The binder covered a patch of β-strands and connecting loops on a WD domain (G-beta repeat) from Streptomyces platensis.

Target sequence: MLVLALIATGVAFWQRQTAVTAQHTAITAQHRAQSRQLAAQSDALLKSDPDLASLLAVHAHHTSPTAEAAASLYRAAALPLRSRLAISSVADSIAFSPDGKILATGSGDGTMRLWNPAVPNEVEAIKHICRVLHRDFTDEERSAYLRGQATAPVCPATPAH

Starting minibinder, 77 residues: SEYKMSPKVEKEWKKAYKESRKFNKKIEDLPDEEAERMMDEFIDNYPYDLDDPNMLELMKSFFRAEHRRYMRERRAQ

The two are predicted to dock like this:
Amino acid sequence: MLVLALIATGVAFWQRQTAVTAQHTAITAQHRAQSRQLAAQSDALLKSDPDLASLLAVHAHHTSPTAEAAASLYRAAALPLRSRLAISSVADSIAFSPDGKILATGSGDGTMRLWNPAVPNEVEAIKHICRVLHRDFTDEERSAYLRGQATAPVCPATPAH
Amino acid sequence: SEYKMSPKVEKEWKKAYKESRKFNKKIEDLPDEEAERMMDEFIDNYPYDLDDPNMLELMKSFFRAEHRRYMRERRAQ
Repeated sequence: MLVLALIATGVAFWQRQTAVTAQHTAITAQHRAQSRQLAAQSDALLKSDPDLASLLAVHAHHTSPTAEAAASLYRAAALPLRSRLAISSVADSIAFSPDGKILATGSGDGTMRLWNPAVPNEVEAIKHICRVLHRDFTDEERSAYLRGQATAPVCPATPAH
Repeated sequence: SEYKMSPKVEKEWKKAYKESRKFNKKIEDLPDEEAERMMDEFIDNYPYDLDDPNMLELMKSFFRAEHRRYMRERRAQ
């Protein structure tokens, strides 16, 4: 009686621990997948809606610090340099490296230049973005991109003036 | 600030870019979606002589951007 009860209790505890571990693994994988999706959406919007792209990049990083989210942060933080290069040069094409730390510009003749925006890490990228970004997601943006989820403010160090 | 390419990267870039431009001309009459798919395949399968993955993917991204510009200008004619 007592030995069988201890064995049954041990089996039940072990089964519960494996289920809890599996749940944590699934939740982590979900957050990483969400982060990659948000980063991809940020990249697609970088040219057409740079403020929204910046909000999505920061939110992607806050969701999970994936390599894709980091790259999107660096791209968003480099937008002032991209704008200056687009204005000051006859740059027909512009591309970012996968880590977002190198920007390539070129003309139609195949002449290419590489640029370093000099943003050394994700923390500095967020500070760079939040210095100029003075808003959070609108309700319409939450519906379209965040499935209506309530989120913490994108720039937690940004004043609410 | 400008980032200086090594001579090896610059040489490989020019070589691959020349072949990429030739391929644009071969596919320019295809519908945009099919042309983009074929250019993606060309870019991914080209035998680059580079061992820096970050620079390699930058080069690929640049060639995709050049393809989109090329097709945009061709359609405008």

The patch lay between target residues Ala91 and Asn116, and all lower residue numbers here belong to the binder, which met it with an N-terminal loop and helices 1 and 3. All structures and binding outcomes came from computation rather than measurement.

## Step 1: Asn24Asp, Phe62Ile

Asn24 in helix 1 had no steady target contact, while Phe62 in helix 3 lay against target Ala104, Thr105 and Gly106. Against the starting design, the variant won on predicted affinity, and both substitutions were kept. Ile62 added contacts with Ser93, Ile94, Ala95 and Met112, and binder Trp13 gained a hydrogen bond to the Gly110 backbone. The smaller, branched side chain may have fitted the strands better, although its effect was not isolated.

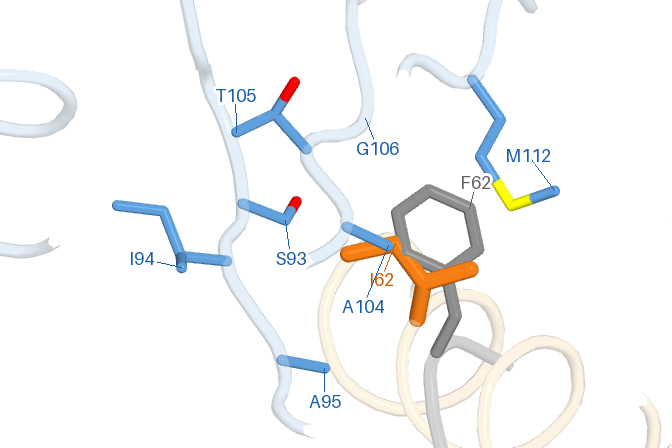
Phe62Ile among target Ser93, Ala95, Ala104 and Met112, with the old side chain gray, the new one orange and target residues blue. These views use one predicted model apiece and draw its polar contacts as dashes; a bond that most other predictions lack is treated as absent in the text.

## Step 2: Ser1Val, Met5Gln, Leu58Asp

In the loop, Ser1 shared a backbone hydrogen bond with Asn116, and Met5 touched Met112 and Leu114. Leu58 in helix 3 sat among Ala95, Phe96, Ser97, Ile102 and Ala104. The substitutions yielded a binder predicted to grip far less firmly than the best design so far. No reliable binding arrangement emerged, possibly because burying aspartate in a largely nonpolar site is costly.

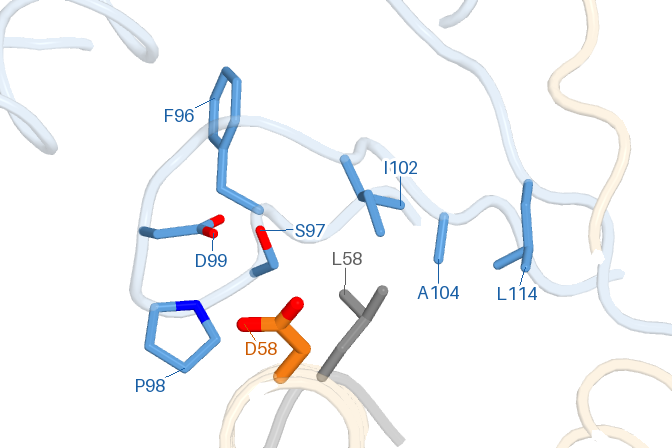
Leu58Asp beside target Phe96, Ile102 and Ala104.

## Step 3: Tyr17Arg, Ser61Asp, Ile62Phe

Tyr17 in helix 1 touched Gly110, Ser61 grazed Ala95 and Phe96, and Ile62 covered the strands. The substitutions rendered the binder less potent in modelled binding. Arg17 hydrogen-bonded to the Gly110 backbone, but Trp13 lost its bond there, and Phe62 missed Ile94 and Ala95, consistent with a better fit for isoleucine.

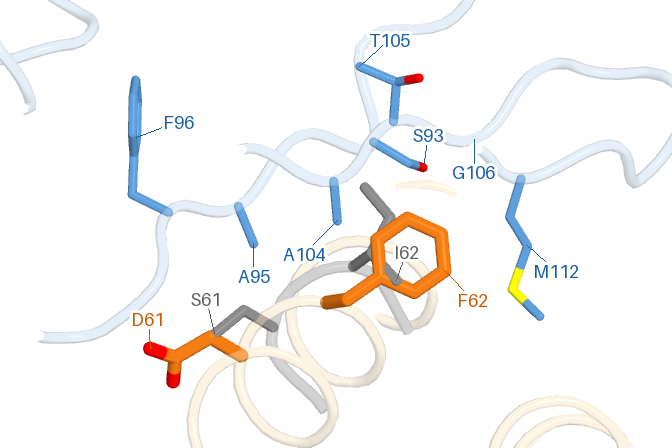
Ile62Phe and Ser61Asp with target Ala95, Phe96 and Met112.

## Step 4: Tyr3Phe, Met5Gln, Leu58Phe

Loop residue Tyr3 lay against Ile102, Leu114, Trp115 and Asn116, Met5 against Met112 and Leu114, and Leu58 in the site around Ala95. There was reason to expect much weaker binding. Phe3 kept its contacts and Gln5 hydrogen-bonded to the Met112 backbone, but Phe58 traded Ala95 for Pro98 and Leu114. Binder Asn54 lost its hydrogen bonds to Asp99, suggesting that the ring displaced helix 3.

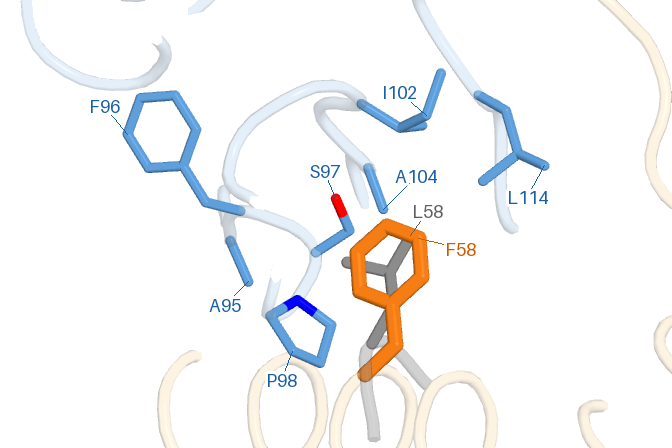
Leu58Phe among target Ala95, Pro98 and Leu114.

## Step 5: Glu2Asn, Met59Val, Glu66Gln

Loop residue Glu2 formed a salt bridge with Arg113. In helix 3, Met59 grazed Met112, and Glu66 hydrogen-bonded to Ser93 and the Ser107 backbone, close to Asp92. Against the best design so far, the variant won on computed affinity, and all three substitutions were carried forward. Asn2 made no lasting contact, Val59 still grazed Met112, and Gln66 kept both hydrogen bonds. Relief of charge repulsion from Asp92 was a plausible cause, though not tested alone.

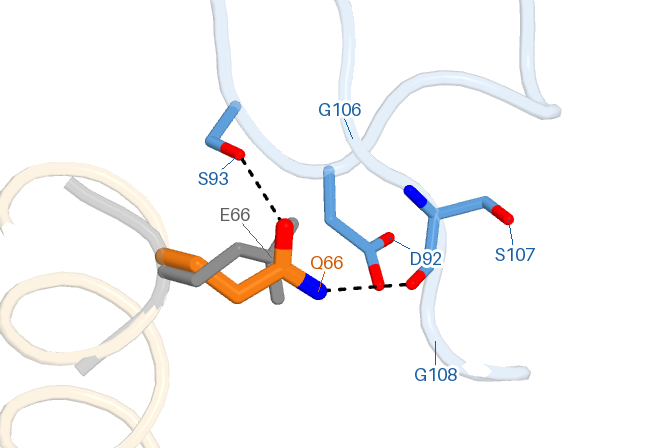
Glu66Gln beside target Asp92, Ser93 and Ser107.

## Step 6: Leu58Phe, Arg69Phe

Leu58 occupied its nonpolar site, and Arg69, further along helix 3, formed a salt bridge with Asp92. The pair yielded a binder expected to grip far less firmly. It could not be placed with confidence, perhaps reflecting crowding at position 58 and removal of the positive charge.

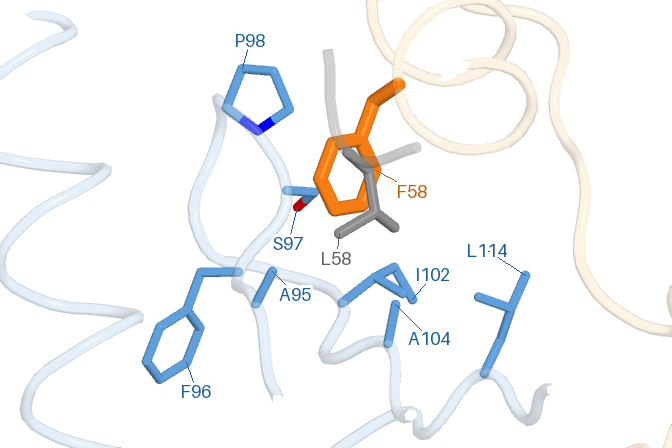
Leu58Phe with target Ala95, Phe96 and Ile102.

## Step 7: Trp13Phe, Ile62Glu

Trp13 in helix 1 touched Met112 and bonded to the Gly110 backbone, while Ile62 covered the strands. The substitutions rendered the binder far less potent in predicted binding. Phe13 touched Gly110, Thr111 and Met112, but its ring had no hydrogen-bond donor. Glu62 bonded to Ser93 and the Gly106 backbone, which probably did not repay the lost nonpolar packing.

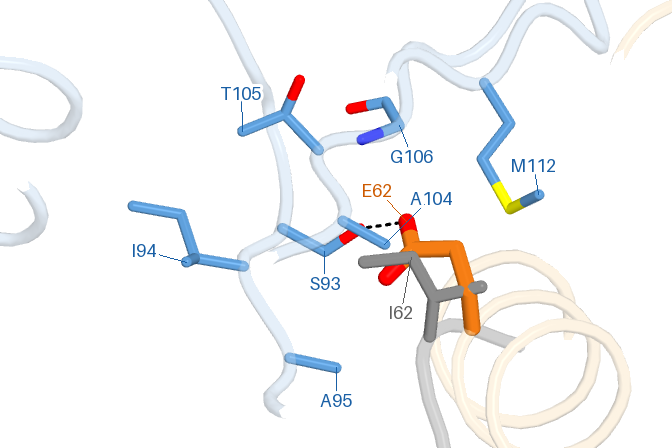
Ile62Glu among target Ser93, Gly106 and Met112.

## Step 8: Ala16Met, Leu58Phe

Ala16 in helix 1 had no persistent target contact, whereas Leu58 nestled against Ala95, Ile102 and Ala104. There was reason to expect far weaker binding. The modelled complex was uncertain. Every variant with Phe58 had fared poorly, suggesting too little room for a ring, although each carried other substitutions.

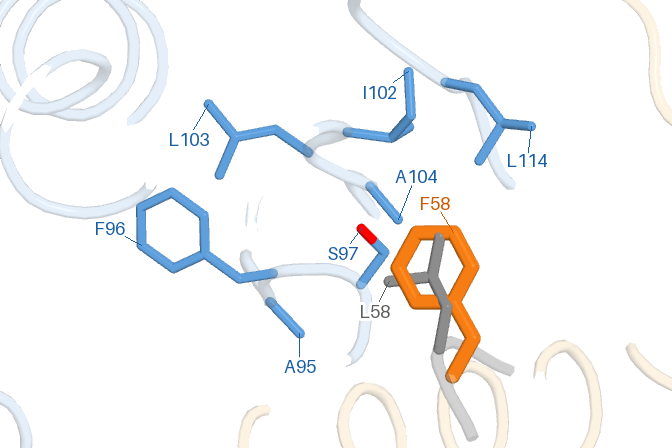
Leu58Phe beside target Ala95, Ile102 and Ala104.

## Step 9: Glu57Arg, Gln66Glu

Glu57 in helix 3 rested on Pro98, and Gln66 bonded to Ser93 and the Ser107 backbone. Against the best design so far, the variant lost on predicted affinity. Arg57 still touched Pro98, but Glu66 made neither hydrogen bond, supporting the inference that a neutral amide suited the neighborhood of Asp92 better.

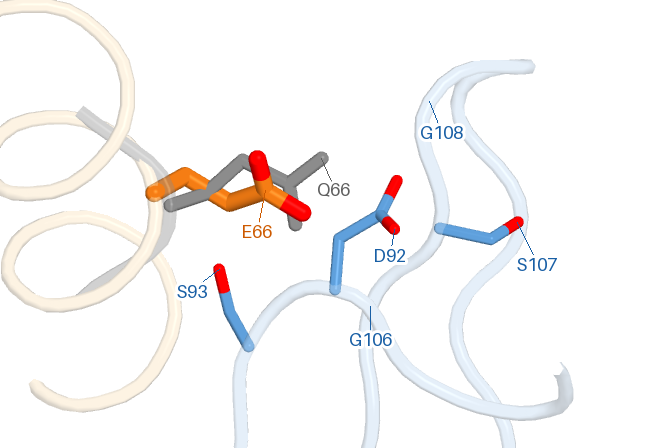
Gln66Glu with target Asp92, Ser93 and Ser107.

## Step 10: Val9Ile, Ile62Lys

Val9 in helix 1 brushed Met112, and Ile62 lay over Ala95, Ala104 and their neighbors. The pair yielded a binder modelled to grip much less firmly. No dependable complex emerged, plausibly because lysine brought a charge onto a nonpolar surface.

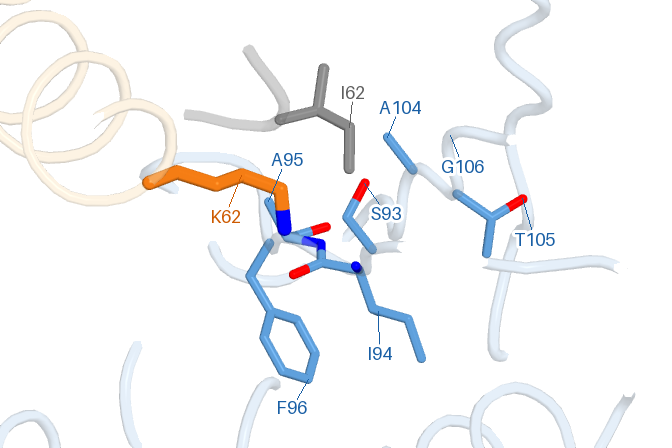
Ile62Lys, overlaid on the earlier design's pose, with target Ser93, Ala95 and Ala104.

## Step 11: Trp13Phe, Ile62Phe

Trp13 bonded to the Gly110 backbone and, like Ile62, touched Met112. The substitutions rendered the binder far less potent in computed binding. Phe13 retained only Met112, Phe62 missed Ile94 and Ala104, and Gln66 lost its bond to Ser107. The decline was steeper than in step 3, hinting that tryptophan mattered too, although the backgrounds differed.

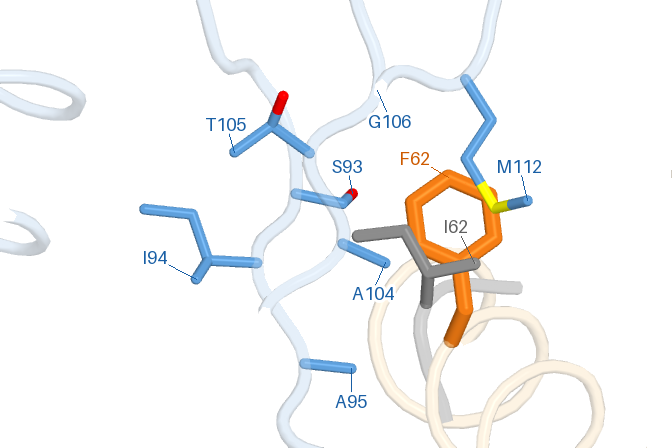
Ile62Phe among target Ile94, Ala104 and Met112.

## Step 12: Val59Ile, Ile62Gln, Arg69Tyr

Val59 brushed Met112, Ile62 covered the strands, and Arg69 paired with Asp92. There was reason to expect much weaker binding. The binder's position was unresolved, but a polar residue at 62 and removal of the salt bridge could both have contributed.

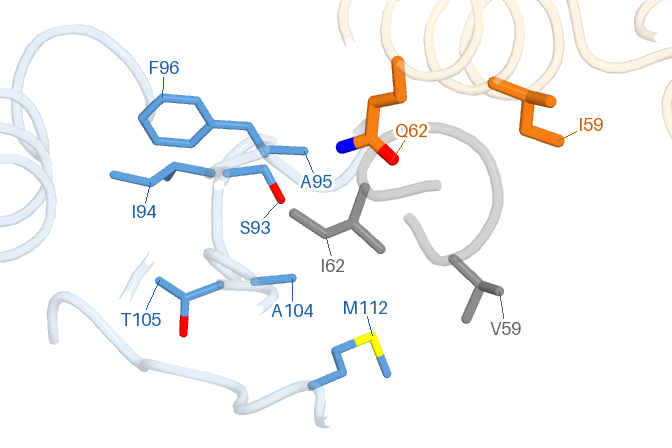
Ile62Gln and Val59Ile, overlaid on the earlier design's pose, with target Ala95, Ala104 and Met112.

## Step 13: Tyr3Trp, Met55Arg

Tyr3 in the loop and Met55 in helix 3 both leaned on Leu114. Against the best design so far, the variant lost heavily on predicted affinity. Its contacts could not be assigned reliably. Added bulk and charge may have disrupted packing around Leu114.

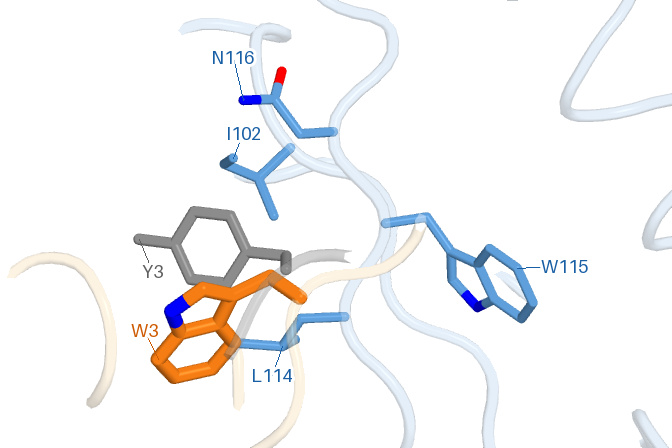
Tyr3Trp beside target Ile102, Leu114, Trp115 and Asn116.

## Step 14: Val9Ile, Leu58Lys

Val9 lightly touched Met112, and Leu58 lay against Phe96, Ile102 and their neighbors. The pair yielded a binder predicted to grip far less firmly. As with Asp58, no convincing placement emerged, suggesting that this site disfavored either charge.

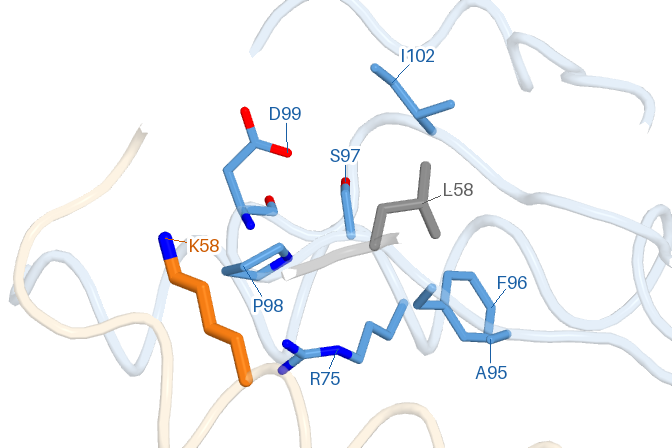
Leu58Lys, overlaid on the earlier design's pose, with target Ala95, Phe96 and Ile102.

## Step 15: Met5Phe, Glu57Tyr

Met5 spanned Met112 and Leu114, and Glu57 touched Pro98. The substitutions rendered the binder much less potent in modelled binding. Tyr57 kept Pro98, but Phe5 only grazed Met112, Tyr3 left Ile102, and Asn54 lost part of its contact with Asp99. A rigid ring may have fitted less well than flexible methionine.

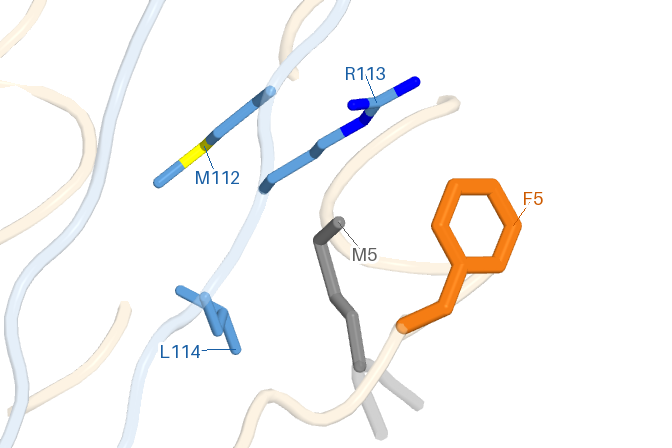
Met5Phe beside target Met112, Arg113 and Leu114.

## Step 16: Met5Trp, Met55Ser

Both methionines contacted Leu114, and Met5 also reached Met112. There was reason to expect far weaker binding. The bound arrangement was uncertain, but tryptophan may have been too bulky, and serine too small and polar, to preserve this packing.

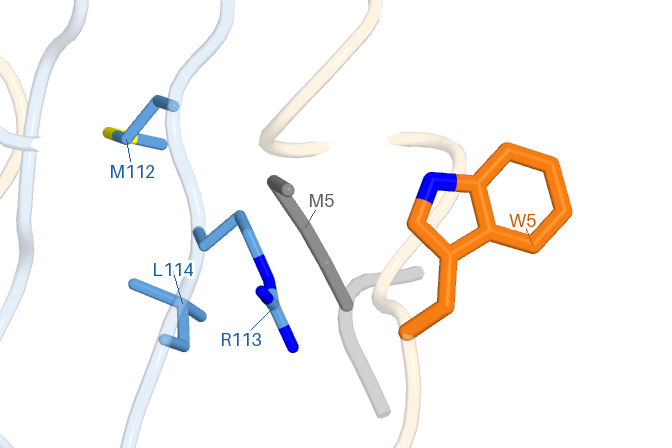
Met5Trp, overlaid on the earlier design's pose, with target Met112, Arg113 and Leu114.

## Final design and target preferences

The step 5 design was best overall, carrying Glu2Asn, Asn24Asp, Met59Val, Phe62Ile and Glu66Gln. Its interface was modelled with confidence, and its predicted binding was far better than that of the start.

Final sequence: SNYKMSPKVEKEWKKAYKESRKFDKKIEDLPDEEAERMMDEFIDNYPYDLDDPNMLELVKSIFRAQHRRYMRERRAQ

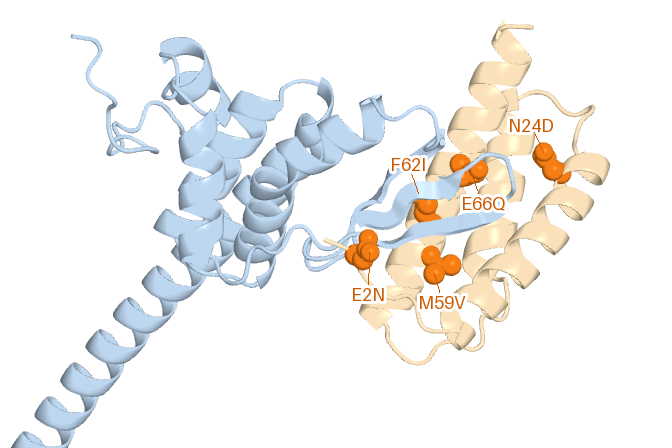
The final complex, with the target pale blue, the binder pale orange and side chains differing from the start as orange spheres.

The predictions favored an aliphatic core on helix 3, with Leu58 against target Ala95, Ile102 and Ala104, and Ile62 across the adjoining strand surface. Beside it, binder Tyr3, Met5 and Met55 enclosed target Leu114, while Trp13 covered Met112 and donated a hydrogen bond to the Gly110 backbone. At the polar edges, they favored Asn54 at target Asp99, neutral Gln66 at Ser93 and Ser107, and positive Arg69 at Asp92.

They disfavored charged or aromatic residues at 58 and 62, glutamine at 62, an acid at 66, and replacement of Met5, Trp13, Met55 or Arg69. Because substitutions always came in groups, each single-position preference remained an inference.